The target was an AA1-like domain-containing protein from leotiomyceta: MQFTTALMATLMAGTSLATINFGKARYDSGNVDVAIWIDGENACTYVYQGHNNPCDFNGGKFQAQNGFKYTVKDCGNSAFHLENADGSFNSFAHFNPYNNAGSGCANSQGRYHVDQEWSFY

The starting binder was a nanobody, numbered here sequentially along its chain: QVQLVESGGGLVQAGGSLRLSCAASGFTFSDNDMHWYRQAPGKEREWVAAISSSGDATHYADSVKGRFTISRDNAKNTVYLQMNSLKPEDTAVYYCNVKELLRYGYVPEYWGQGTQVTVSS

In silico complex, binder last:
Amino acid sequence: MQFTTALMATLMAGTSLATINFGKARYDSGNVDVAIWIDGENACTYVYQGHNNPCDFNGGKFQAQNGFKYTVKDCGNSAFHLENADGSFNSFAHFNPYNNAGSGCANSQGRYHVDQEWSFY
Amino acid sequence: QVQLVESGGGLVQAGGSLRLSCAASGFTFSDNDMHWYRQAPGKEREWVAAISSSGDATHYADSVKGRFTISRDNAKNTVYLQMNSLKPEDTAVYYCNVKELLRYGYVPEYWGQGTQVTVSS
């Protein structure tokens, strides 16, 4: 049983929701991943959401670093938003660019950095 | 301080209409999405509708789609909920809500005091 899952559920139920950030992990090789991470967590540990349209990868569904599941919807238009696991509305996306939100990152695929593009809050 | 003040609630017969208003102050209204929630006696608070900061995008709970319309007037710092074809199950206290990005990693959430809507059969 994971402590983080129970603690995160309690925090989300009683206080401000965590901001979810969205952007690109750009590898030195030239590969680019769509990256999703919880604001305040290490962007280098991003959740992979495909290479192109995040709404097309896994039907837009992902599991965030806190263990909660979400769905991105309406990618590419002004209604771009996040849904909770139960299908209820969570938040609209806000254009919130920030280069090198994660820098000096490395994994088995190589070196990379993470640029932020949008935040859901 | 952030303040949200709901008004326009009351007693109405089934099939009737009401228009709720939420007057906002203490933050940059035009930069923030606005939400309506409701809470019926003995039930959990449930999300009803959301409108983006510009007013370009709206989203509704399935239970109110086609009957309720959220709108905003950024010049008056006011969000509205037009409720048509009201049903007894719409009886609840209605709250407006905002999550405001104050700085990286800090998105406090604010609630109004609520306005009672009672739909008689």

The site combined target strand residues His81, Phe92 and His94 with loop residues including Ala79, Phe89 and Tyr121. The binder's Asp33, Ser52 and Ala57 gathered around Phe92, while His35, Trp47, Ala50 and His59 covered Phe89. From CDR3, Leu101 and Val107 rested on Tyr121. All structures and binding outcomes here were computed, and none was measured.

The predicted effect of the first candidate, Lys99Tyr + Leu101Ile + Pro108Phe, was detrimental. These CDR3 substitutions added aromatic bulk at peripheral positions and reshaped the leucine lying against target Tyr121. No reliable pose emerged to show which mattered.

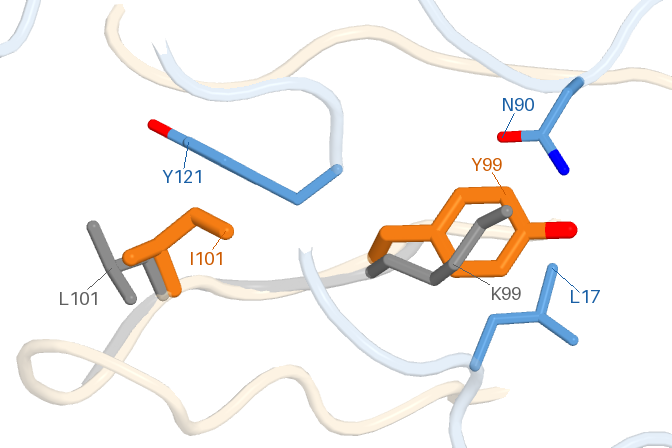
Lys99Tyr and Leu101Ile are overlaid on the earlier pose near target Leu17, Asn90 and Tyr121, with old side chains gray, new ones orange and target residues blue. Each close-up shows one of several predicted models, with close polar atoms joined by dashes; the text follows the consensus of the predictions, so the two can differ.

Asp33Asn + Ser52Thr + Lys99Pro + Leu101Thr engaged the target less strongly in the model than the incumbent, still the starting design. Asp33 in CDR1 had hydrogen-bonded to target His94, and losing its charge may have hurt, but the complex was too uncertain to tell.

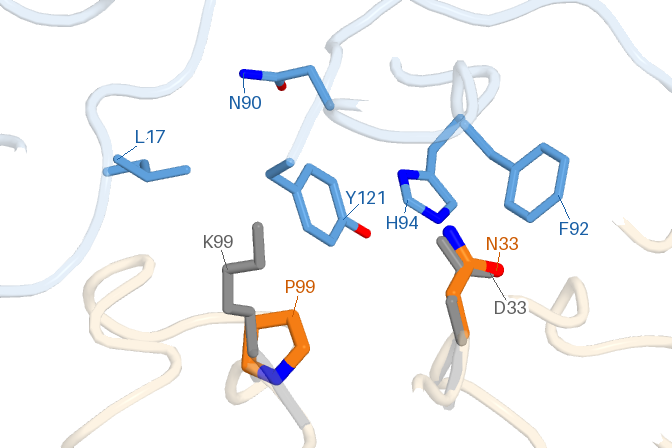
Asp33Asn and Lys99Pro are overlaid on the earlier pose near target Phe92, His94 and Tyr121.

His35Tyr + Ile51Leu + Lys99Ile + Gly105Asn was expected to lower affinity. Only His35 had made substantial contact, against target Phe89. Tyrosine might have crowded that ring, though this candidate also lacked a dependable pose.

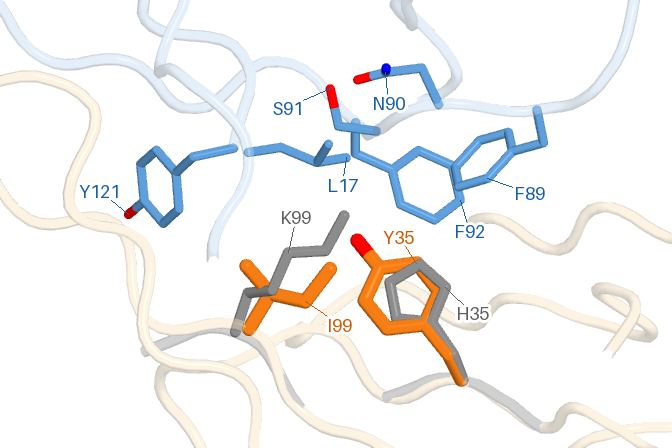
Lys99Ile and His35Tyr are overlaid on the earlier pose near target Phe89, Asn90 and Tyr121.

Asp33Phe + Leu101Ile + Tyr104Ser + Pro108Asn had an unfavorable effect on predicted binding. Phenylalanine could not supply Asp33's hydrogen bond to target His94, a plausible cost, although the binder could not be placed with confidence.

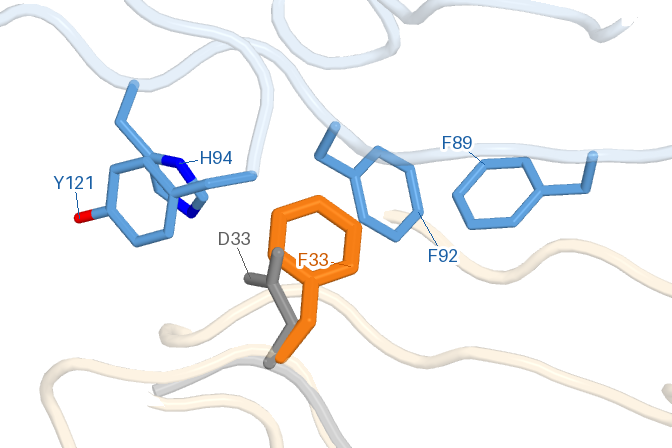
Asp33Phe is overlaid on the earlier pose near target Phe89, Phe92 and His94.

The Ala57Val + Tyr104Phe + Gly105Tyr candidate was modelled as binding less strongly than the incumbent. Ala57 in CDR2 had fitted against target Ala79 and Phe92, whereas the CDR3 pair had only grazed Asp39. All these substitutions were more hydrophobic, yet no settled pose resulted.

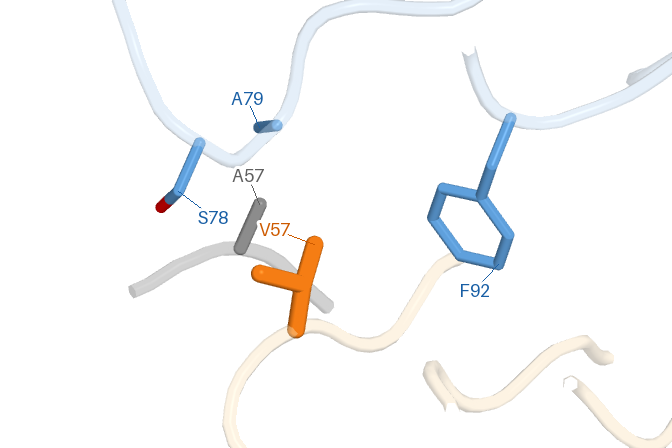
Ala57Val is shown with target Ser78, Ala79 and Phe92.

Asp33Tyr + Ser52Arg + Thr58Pro + Gly105Ile was predicted to weaken binding. It put large side chains where small ones had met target Phe92, and a proline into a CDR2 strand. Either could have been disruptive, but the pose was unresolved.

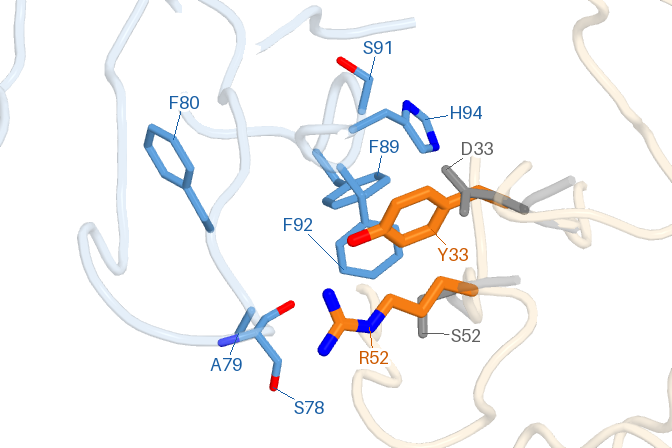
Asp33Tyr and Ser52Arg are overlaid on the earlier pose near target Ser78, Phe92 and His94.

The computed effect of Tyr104Arg + Gly105His was strongly favorable, and this candidate became the incumbent. Both CDR3 positions had previously just brushed the target around Asp39. In a shifted pose, Arg104 lay against target Tyr98, His105 packed against and hydrogen-bonded to Asp39, and binder Leu101 reached Asn96. Arginine suits an aromatic face and histidine can donate to a carboxylate, so both may have helped.

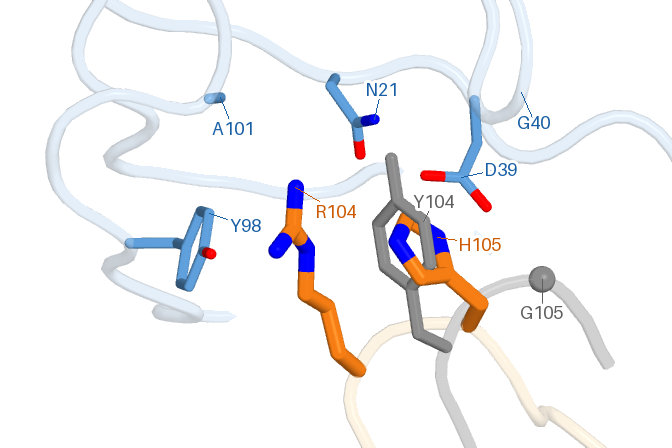
Tyr104Arg and Gly105His are shown with target Asn21, Asp39 and Tyr98.

Asp33Ile + Ser52Asn + Ala57Met + His59Asn was modelled as engaging the target far less strongly than the new incumbent. Every replaced residue had touched target Phe92, with His59 also meeting His81 and Phe89. Rebuilding so much of that patch left no credible pose.

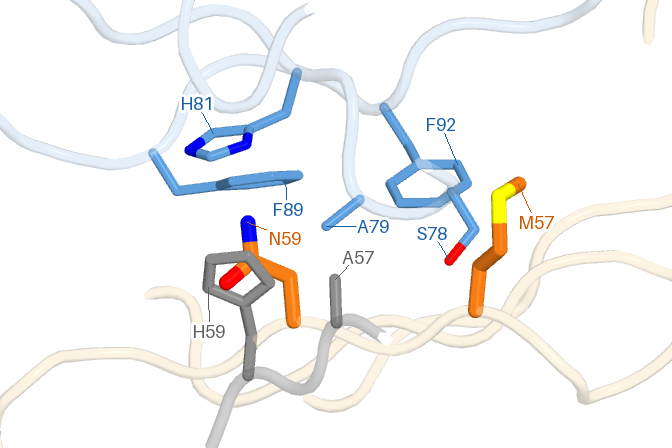
His59Asn and Ala57Met are shown with target Ala79, His81, Phe89 and Phe92.

Ser52Asn + Arg103Ser + Tyr106Asn was expected to raise affinity and was carried forward. Asn52 kept serine's contact with target Phe92, and its longer amide side chain hydrogen-bonded to the backbone of Ser78. As the pose moved, binder Asp56 also bonded to Ser78, and Arg104 reached target Ala101 and Gln116. Positions 103 and 106 made no lasting contact before or after, so Asn52 was the likeliest contributor, though it was not isolated.

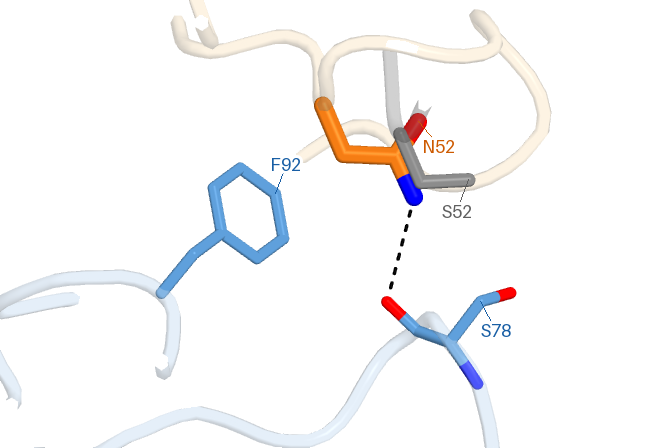
Ser52Asn is shown with target Ser78 and Phe92.

The effect of Lys99Pro + Glu100Ile on predicted binding was about neutral, and the incumbent stayed. Proline packed against target Tyr121 as lysine by then did, suggesting that this contact needed no charge. Position 100 remained off the interface, and the binder's Arg104 lost a backbone hydrogen bond to target Asn96.

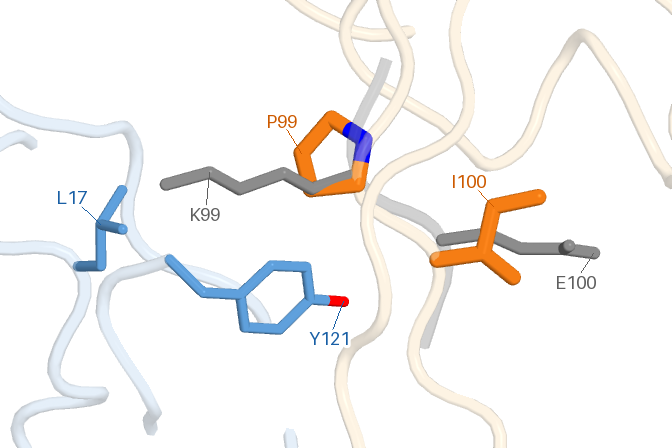
Lys99Pro and Glu100Ile are shown with target Leu17 and Tyr121.

The Asn52Leu + Asp56Thr + Leu101Tyr candidate bound far less strongly in the prediction. Leu52 still met target Phe92, but both CDR2 hydrogen bonds to Ser78 disappeared. Tyr101 kept the target Tyr121 contact and bonded to Asn96, while Arg104 lost its hold on target Asn96 and Ala101. The new bond apparently could not repay those losses.

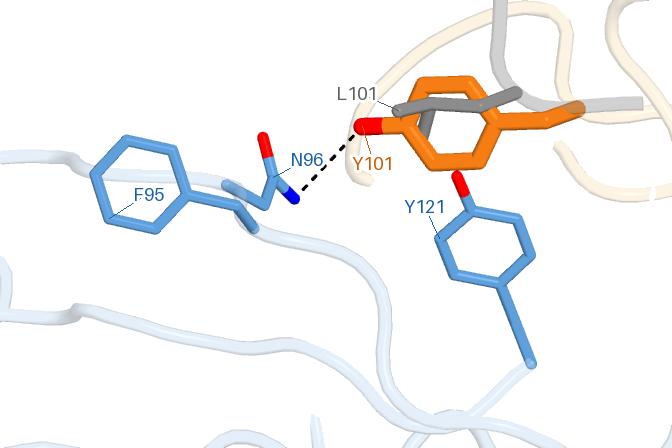
Leu101Tyr is shown with target Phe95, Asn96 and Tyr121.

Ile51Val + Leu101Glu + Arg104Phe was expected to lower affinity sharply. Val51 stayed marginal, and Glu101 hydrogen-bonded to target Tyr121. Phe104 abandoned arginine's partners Tyr98, Ala101 and Gln116 for a patch including Asn21, Asp39 and Tyr121. The binder shifted and CDR2 lost its bonds to target Ser78, suggesting that the new contacts came at the expense of better ones.

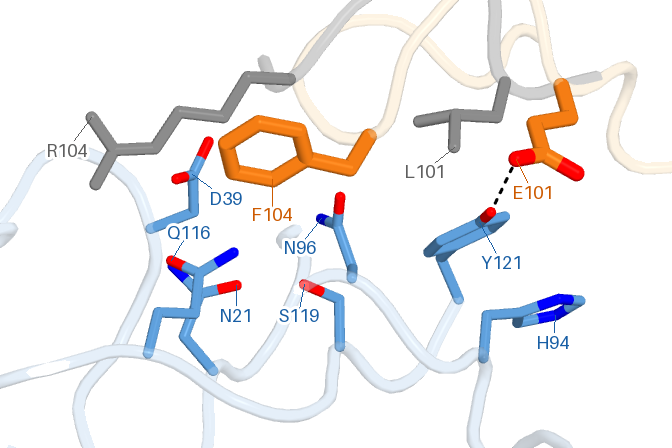
Arg104Phe and Leu101Glu are shown with target Asn21, Asp39, Asn96, Gln116 and Tyr121.

The modelled effect of Ser54Gly + Lys99Pro + Glu100Ile + Pro108Val was favorable, making this the incumbent. Of these positions only 99 touched the target, still at Tyr121, and binder contacts with target Asn96 and Ala101 were lost, so the contacts did not explain the gain. Because Lys99Pro + Glu100Ile alone had been neutral, Gly54, Val108 or both were implicated, perhaps through loop conformation.

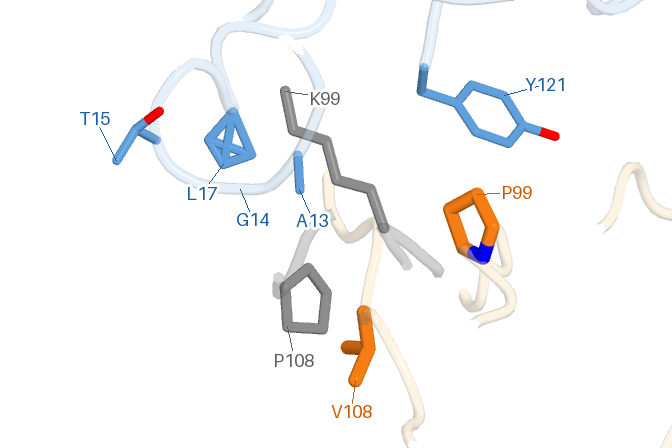
Lys99Pro and Pro108Val are shown with target Thr15, Leu17 and Tyr121.

Ile51Asp + Leu101Met was predicted to engage the target less strongly than that incumbent. Met101 kept target Tyr121 and added Asn96, and the binder gained contacts with Ala13, Thr15 and Phe89. Position 51 hardly met the target either way, but it usually faces a nanobody's core, where a charge could have unsettled CDR2.

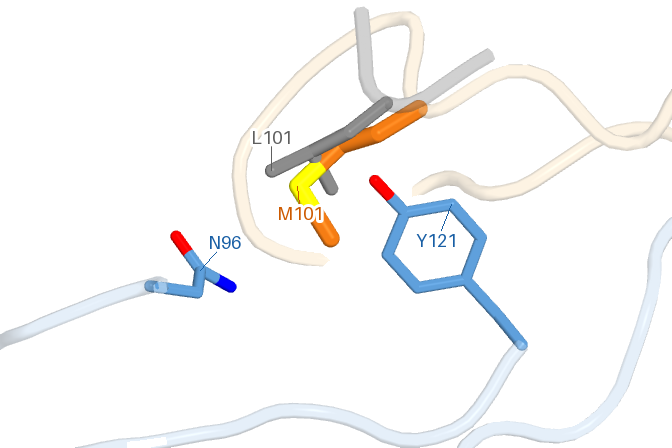
Leu101Met is shown with target Asn96 and Tyr121.

Ala50Thr + Leu101Ile + Glu109Asp was expected to reduce affinity. Thr50 added target Phe92 to alanine's Phe89 contact, Ile101 stayed on Tyr121, and position 109 remained peripheral. The pose shifted, but the contacts offered no clear cause.

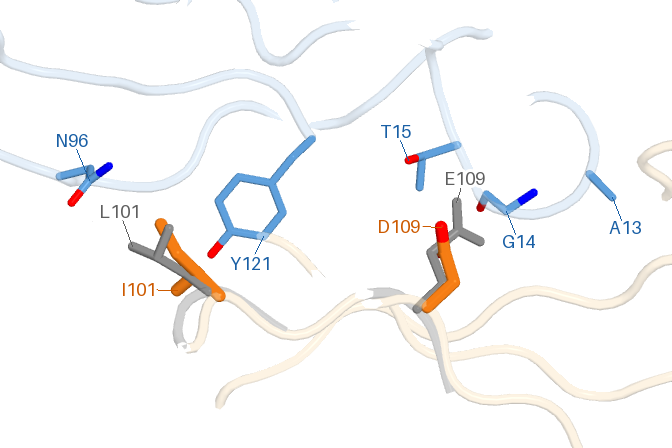
Glu109Asp and Leu101Ile are shown with target Ala13, Gly14, Thr15 and Tyr121.

The computed effect of Ala57Tyr + Leu101Phe was detrimental. Tyr57 kept alanine's contacts and hydrogen-bonded to target Ser78, but Asn52 and Asp56 both lost their bonds to that serine, as though the ring had displaced them. Phe101 touched target Asn96 as well as Tyr121, evidently without compensating.

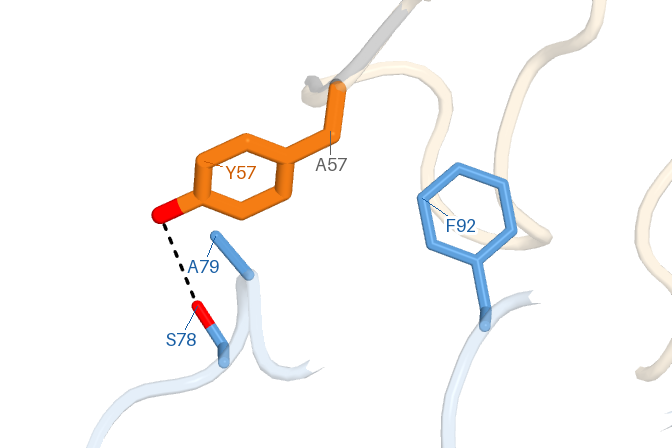
Ala57Tyr is shown with target Ser78, Ala79 and Phe92, the old binder laid onto the new pose.

The His35Ile + Asn52His + Ala57Lys + His59Asn candidate was modelled as binding far less strongly than the incumbent. His52 lost the bond to the target's Ser78 backbone, Lys57 left Phe92, Asn59 gave up His81 and Phe92, and Ile35 lost a faint touch on Phe89. This erosion probably outweighed new contacts from binder Val108 and Tyr110 to target residues 13 to 15.

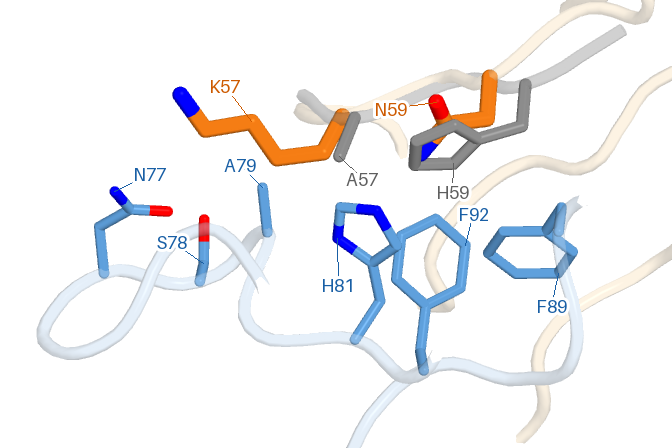
His59Asn and Ala57Lys are shown with target Ala79, His81, Phe89 and Phe92.

The best design overall carried Ser52Asn + Ser54Gly + Lys99Pro + Glu100Ile + Arg103Ser + Tyr104Arg + Gly105His + Tyr106Asn + Pro108Val. It had a confidently modelled interface and was predicted to bind far better than the start: QVQLVESGGGLVQAGGSLRLSCAASGFTFSDNDMHWYRQAPGKEREWVAAINSGGDATHYADSVKGRFTISRDNAKNTVYLQMNSLKPEDTAVYYCNVPILLSRHNVVEYWGQGTQVTVSS

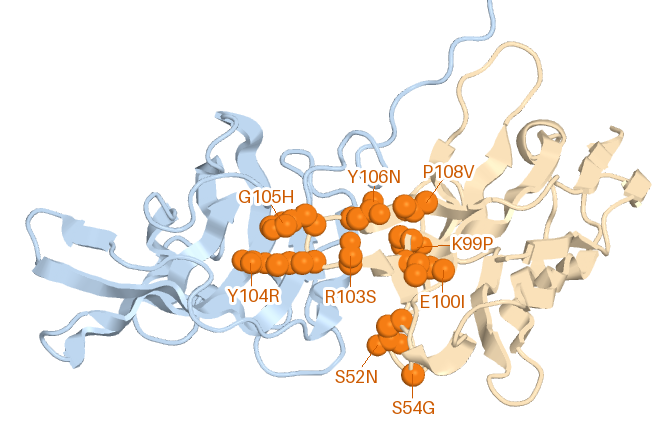
The whole final complex is shown with the target pale blue, the binder pale orange and side chains differing from the start as orange spheres.

For this target, the predictions favored a binder that covered Phe89 and Phe92 closely, using Trp47, His59 and small side chains at 50 and 57. Around that aromatic patch they favored short polar partners: Asp33 for target His94, and Asn52 and Asp56 for target Ser78. In CDR3 they favored aliphatic Pro99, Leu101 and Val107 against target Tyr121, arginine at 104 against Tyr98, and a hydrogen-bonding histidine at 105 beside Asp39.

They disfavored candidates that replaced Asp33, His59 or Leu101, enlarged Ala57, or broke the CDR2 bonds to target Ser78, although such changes always came with others. Extra contacts with target Asn96 or residues 13 to 15 did not rescue predicted binding when the rest of the design was disturbed.